Side-chain changes in a minibinder against a DUF721 protein

The binder covers a largely hydrophobic, helical surface on a DUF721 domain-containing protein from Thermotogales. Leucines, isoleucines and aromatic rings line this surface, with polar and charged residues among and around them.

The target sequence is: MLTLKNAIKELSRTNSFFQKVYFLSILSEKSQEIFGQIIAKHIKFIEYKEGTLSIECDDCIWASEIRKMSRQIKKRIYNIVQIKVDKIIVSC

The starting binder, 68 residues long, is: QQLMIEFIIELLSVESLKEAKKAFKKKTKKFEKAIKEAKKKGSKKYEELKEEFKMMTSFFEELVKKLQ

Predicted complex (target, then binder):
Amino acid sequence: MLTLKNAIKELSRTNSFFQKVYFLSILSEKSQEIFGQIIAKHIKFIEYKEGTLSIECDDCIWASEIRKMSRQIKKRIYNIVQIKVDKIIVSC
Amino acid sequence: QQLMIEFIIELLSVESLKEAKKAFKKKTKKFEKAIKEAKKKGSKKYEELKEEFKMMTSFFEELVKKLQ
Repeated sequence: MLTLKNAIKELSRTNSFFQKVYFLSILSEKSQEIFGQIIAKHIKFIEYKEGTLSIECDDCIWASEIRKMSRQIKKRIYNIVQIKVDKIIVSC
Repeated sequence: QQLMIEFIIELLSVESLKEAKKAFKKKTKKFEKAIKEAKKKGSKKYEELKEEFKMMTSFFEELVKKLQ
């Protein structure tokens, strides 16, 4: 007996594009919890591949803050959404 | 891929297949509009949007099958 959410999760595992879009959707939903209310307003999730999360900021100030906090952000992502991120790449 | 991300977020927020079908119809209209605009402007995104729309449709068809 599948719920809608579980069916989406299962189907997302069937190819890499769906898996990426699913992960980026979950991250976008929880971005305030992961980054805080201020930084979350200035970021966009671009790519997730092979443990590498790519983030684009609208200002290099926020990119610098994210790079300084990358270990904390990886830990929060793991604790909040159960996604393991090995590396964070930030562009501005 | 932003349209697909928006679609998945919306699907995760609804509780029933009926609501999911409404979300799919709405997003379909958004894709069709974006594709028409891209074609009119001669944008490189035209082909990308068409492929993304195809993938969204395939995803939703498989989702309905799993829930039936």

The binder's first helix lies along target V21, Y22 and S25, while its third covers target L4, A7, I8, L11, F17 and F18. All structures and binding outcomes here are computed, not measured. Each candidate is made from and compared with the baseline, the best design so far.

The first candidate changes L to I at position 11 and F to I at position 59, and the prediction flags a large affinity loss. Binder residue 11 still touches target I8, but residue 59, in the third helix, gives up target I8 and L11, keeping F18 and gaining F17. Isoleucine may be too short to span the patch that the ring covers.

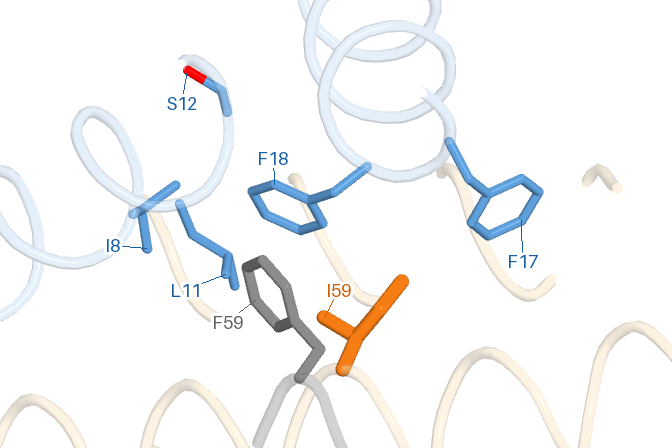
F to I at position 59, old side chain gray and new orange, with target I8, L11, F17 and F18 in blue. The close-ups each come from a single predicted structure, whose polar contacts are dashed; only those that persist from model to model count as bonds in the text.

With I to V at position 8 and F to D at position 59, predicted binding strength shrinks sharply. The binder can no longer be placed reliably. Burying a carboxylate against target I8, L11 and F18 is probably more costly than trimming binder I8 beside target S25.

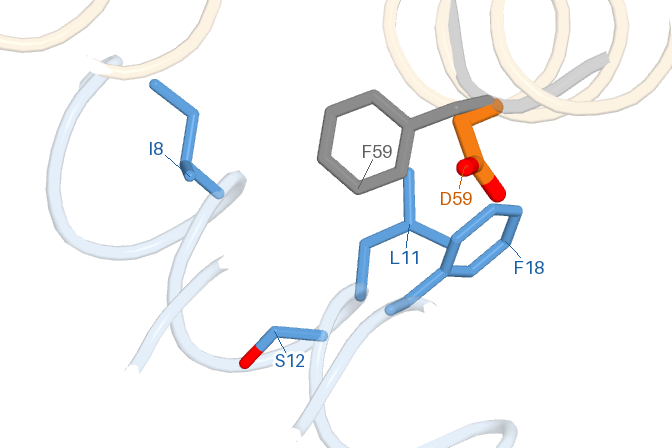
F to D at position 59, laid onto the earlier pose, with target I8, L11 and F18.

Modelling F to R at position 59 with E to S at position 62 suggests much poorer binding. Both original residues rest on target L11, and no dependable complex emerges without them. A positive charge seems no more welcome on this patch than a negative one.

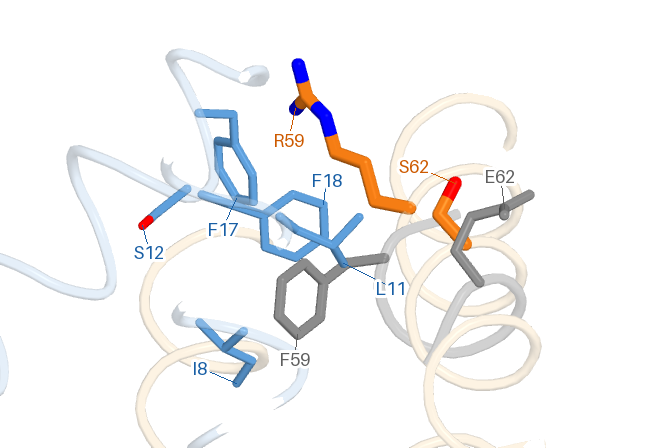
F to R at position 59 and E to S at position 62, with target I8, L11 and F18.

Incorporating I to T at position 9 and E to P at position 62 is expected to leave affinity about the same. The threonine only grazes target S25 and E29, where isoleucine sits snugly, while the proline keeps the contact with target L11. Binder L12 picks up target S25 and I26, which may compensate. Neither change is kept.

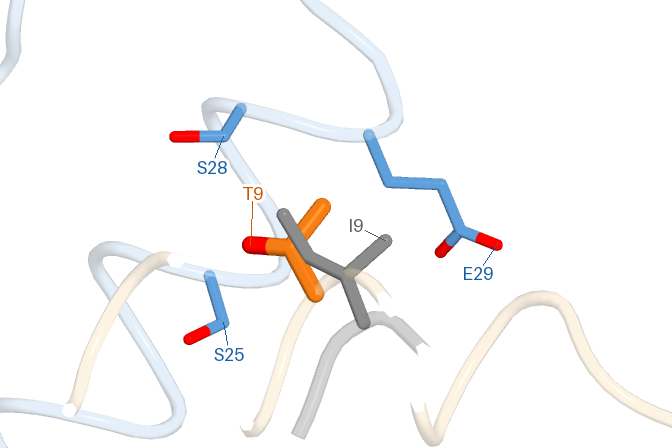
I to T at position 9, with target S25, S28 and E29.

The candidate with S to G at position 16 and F to S at position 59 is predicted to be a far weaker binder than the baseline. Its placement is uncertain. Binder S16, in a loop, only brushes target L4, so losing the ring's broad hydrophobic contact is the likelier cause.

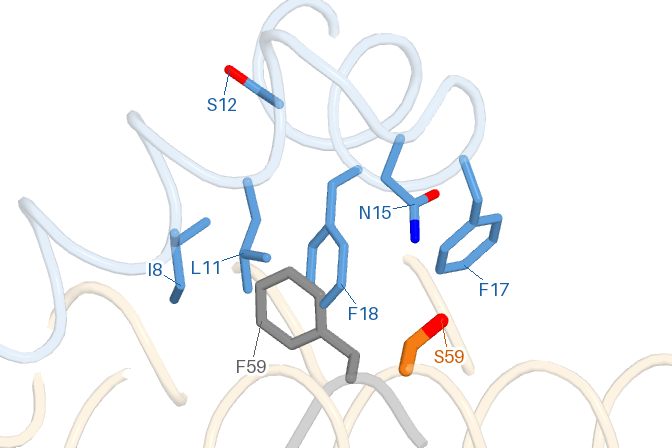
F to S at position 59, with target I8, L11 and F18.

Changing F to E at position 59 and L to P at position 67 flags a large predicted affinity loss. No reliable binding arrangement remains. Glutamate brings charge to the hydrophobic patch, while proline may distort the end of the third helix, where binder L67 covers target L2, L4 and A7.

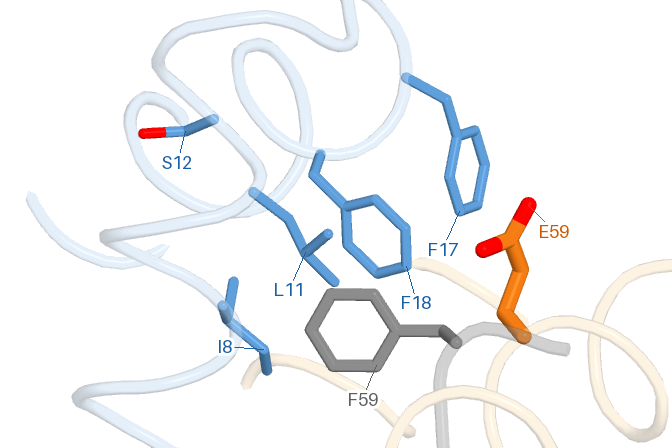
F to E at position 59, with target I8, L11 and F18.

For L to R at position 11 with L to E at position 63, computed binding strength falls steeply. In the baseline both leucines touch target I8, and binder L63 also meets target L4, A7 and L11. The candidate has no trustworthy pose, plausibly because these nonpolar partners cannot repay the cost of stripping water from two charges.

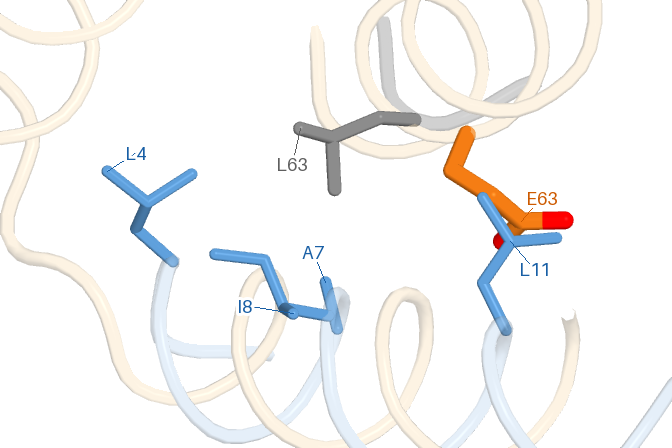
L to E at position 63, laid onto the earlier pose, with target L4, A7, I8 and L11.

Modelling L to Y at position 11 with M to R at position 55 points to much poorer binding. The complex is too uncertain to interpret. Binder M55 normally lies against target F17 and F18, rings that may prefer its uncharged chain, and tyrosine could also crowd target I8.

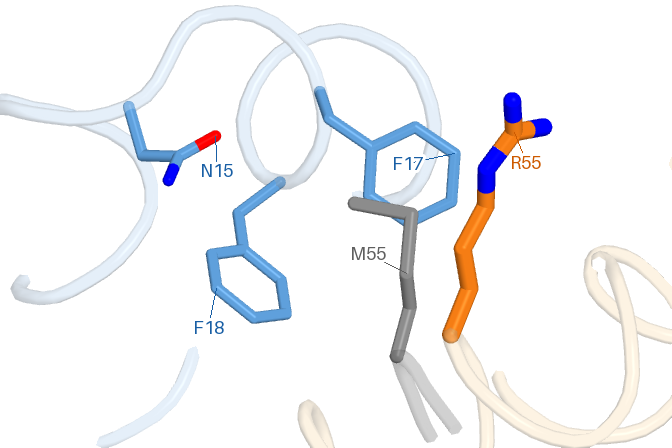
M to R at position 55, with target N15, F17 and F18.

Introducing S to A at position 16 and E to R at position 52 is expected to reduce affinity greatly. The binder loses its well-defined placement, although the original residues only skim target L4 and F17, respectively. The contacts do not explain this result.

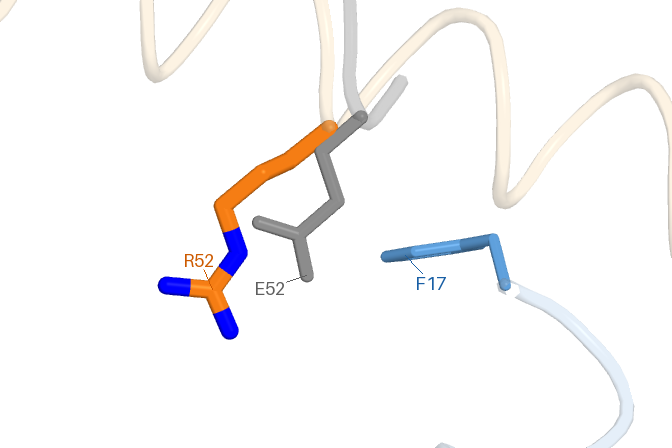
E to R at position 52, laid onto the earlier pose, with target F17.

With L to R at position 12 and K to M at position 66, the candidate is a stronger predicted binder than the baseline. The arginine, in the first helix, retains leucine's contacts with target I8 and Y22 and adds a salt bridge to target E29. The methionine gives up lysine's salt bridge to target E10 but adds target A7 to its contacts with L2 and L11. Either the new charge pair or the extra nonpolar packing could account for the gain, and both changes enter the baseline.

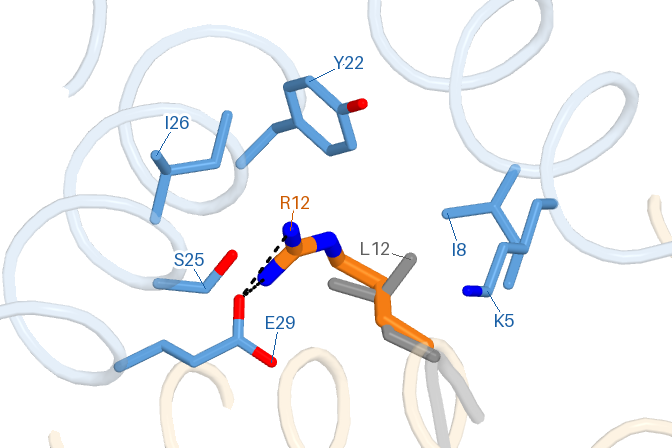
L to R at position 12, with target I8, Y22 and E29.

For L to W at position 11 with L to G at position 67, the prediction flags a large drop in affinity. No convincing pose is found. Glycine leaves no side chain to cover target L2, L4 and A7, and tryptophan may be too bulky for its place near target I8.

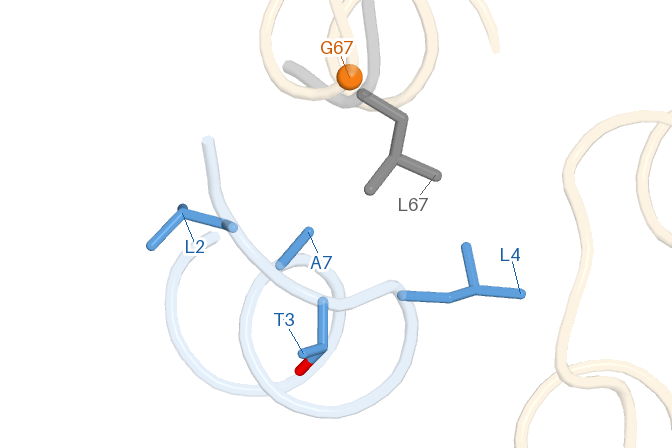
L to G at position 67, with target L2, L4 and A7.

With Q to E at position 1 and M to Q at position 55, modelled binding strength declines. Binder residue 1 trades hydrogen bonds to target K20 and the target I46 backbone for a salt bridge with K20. Binder Q55 still meets target F17 and F18, though its polar amide probably suits them less, and binder F59 loses contact with target I8.

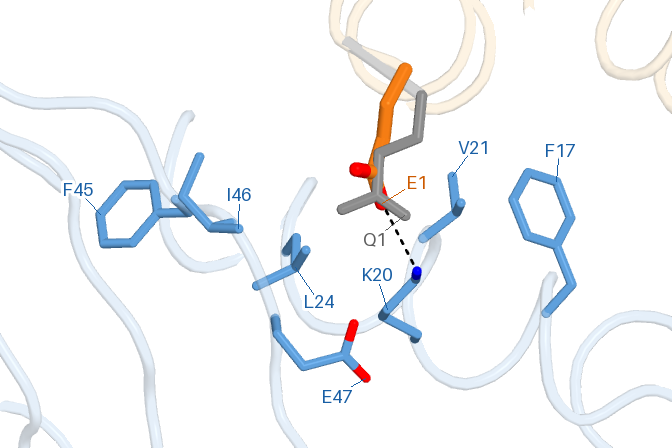
Q to E at position 1, with target K20 and I46.

Modelling L to F at both positions 11 and 67 suggests far poorer binding. Binder F11 reaches target I8, and F67 adds target T3 to the leucine's contacts. However, binder R12 loses target I8 and binder M66 loses target L11, so the larger rings may make room at their neighbours' expense.

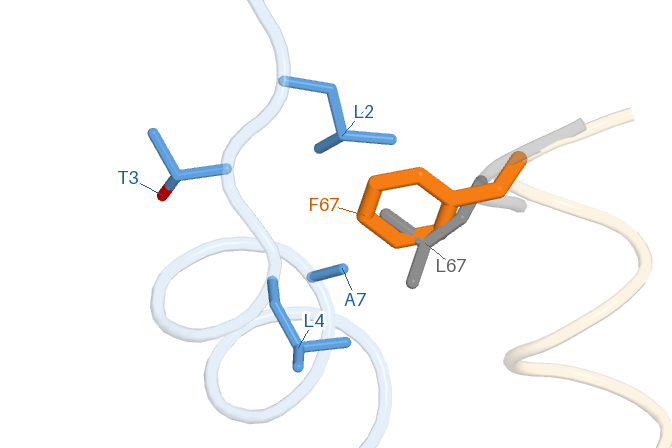
L to F at position 67, with target L2, T3, L4 and A7.

Incorporating L to A at position 63 and M to I at position 66 is predicted to reduce affinity. Where leucine fits against target L4, A7 and I8, alanine only grazes target A7 and L11. The isoleucine also misses target L2. Both shorter side chains appear to leave this surface less well filled.

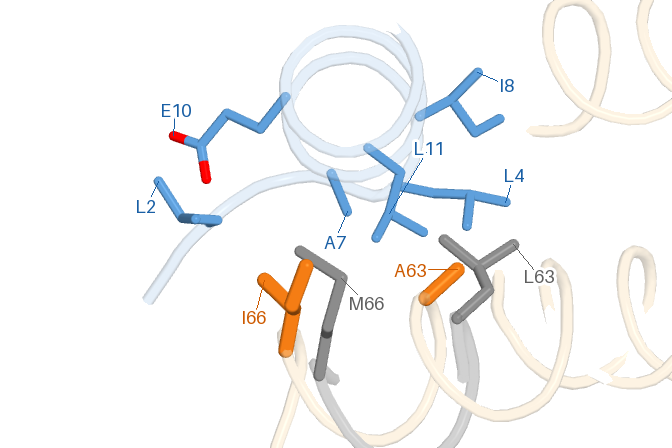
L to A at position 63 and M to I at position 66, with target L2, L4, A7 and L11.

The candidate with I to M at position 8 and E to D at position 52 is computed to bind more strongly than the baseline. Methionine touches the same target residues as isoleucine, V21, Y22 and S25, and aspartate just brushes target F17. Binder R12 and F59 actually lose target I8, so the contacts offer no clear explanation, though a flexible, unbranched chain might fit better. Both changes are carried forward.

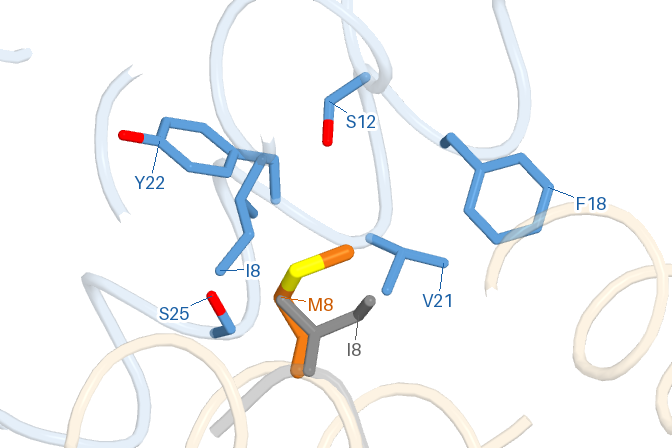
I to M at position 8, with target V21, Y22 and S25.

Changing Q to G at position 1 and E to F at position 51 flags a predicted affinity gain. Glycine forfeits the hydrogen bonds to target K20 and I46. In the third helix, however, phenylalanine settles against target F17, where glutamate makes no lasting contact, and binder L11 and F59 regain target I8. The added hydrophobic packing plausibly outweighs the lost bonds, and both changes join the baseline.

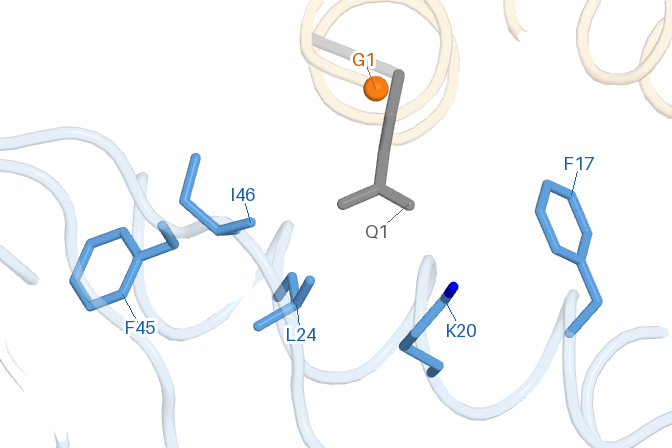
Q to G at position 1, with target K20 and I46.

For E to L at position 15 with L to S at position 17, predicted binding strength drops sharply. The pose becomes unreliable, yet both original residues only skim target L4, with binder E15 also near target K5. Such light contacts do not explain the loss, which might instead reflect a disturbance of the binder's loop and second helix.

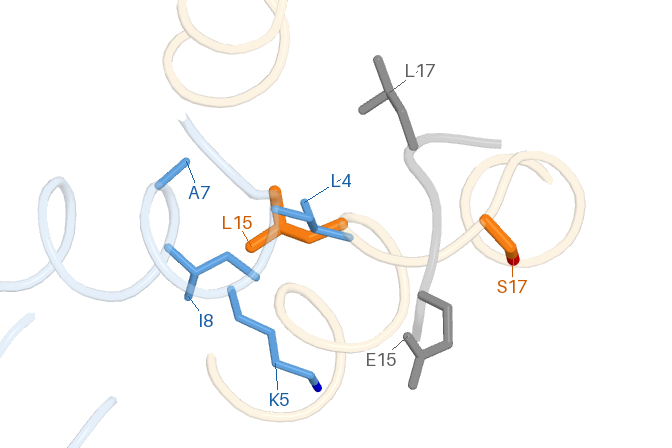
E to L at position 15 and L to S at position 17, laid onto the earlier pose, with target L4 and K5.

Modelling M to P at position 4 with I to F at position 5 suggests much poorer binding. Both positions keep their partners, and the phenylalanine adds target S28. However, binder Q2 loses target K44 and its hydrogen bond to the target F45 backbone, and binder L11 loses target I8. Proline's backbone constraint or the ring's bulk may shift the first helix.

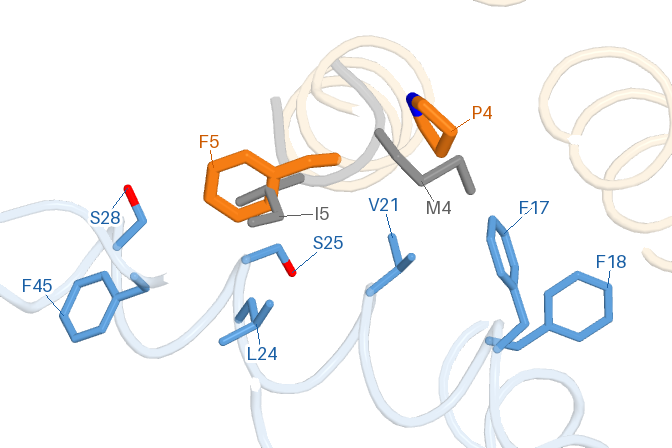
M to P at position 4 and I to F at position 5, with target F17, V21, L24 and S25.

The best design carries Q to G at position 1, I to M at position 8, L to R at position 12, E to F at position 51, E to D at position 52 and K to M at position 66. It is predicted to bind far better than the start, with a confidently modelled interface.

Its sequence is: GQLMIEFMIELRSVESLKEAKKAFKKKTKKFEKAIKEAKKKGSKKYEELKFDFKMMTSFFEELVKMLQ

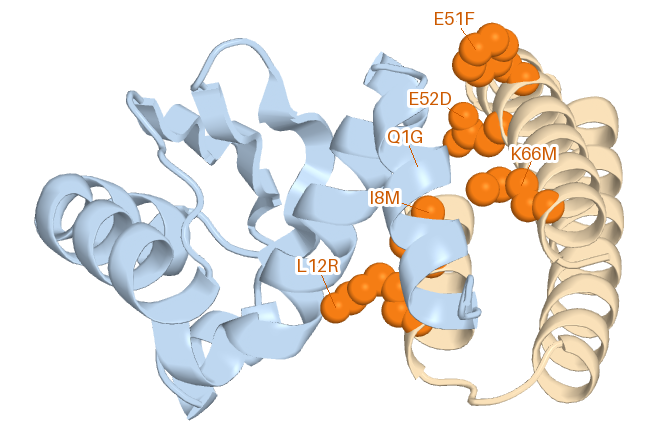
The final complex, with the target pale blue, the binder pale orange and side chains that differ from the start as orange spheres.

Against this target, the predictions favor a broad hydrophobic face on the binder's third helix: F51 on target F17, M55 on target F17 and F18, F59 across target I8, L11 and F18, and L63, M66 and L67 over the patch around target L2, L4 and A7. On the first helix they favor nonpolar chains at positions 4, 5, 8 and 11, flanked by Q2, which bonds to the target F45 backbone, and R12, which lies against target Y22 and pairs with target E29. Binder positions 9 and 62 appear more tolerant, and the hydrogen bonds at position 1 seem dispensable.

Because the changes come in pairs, each single-position preference is an inference. With that caution, the predictions argue against replacing the ring at binder position 59, putting polar or charged groups at 55 or 63, shrinking 63 or 67, introducing aromatic bulk at 5, 11 or 67, and placing proline at 4 or 67.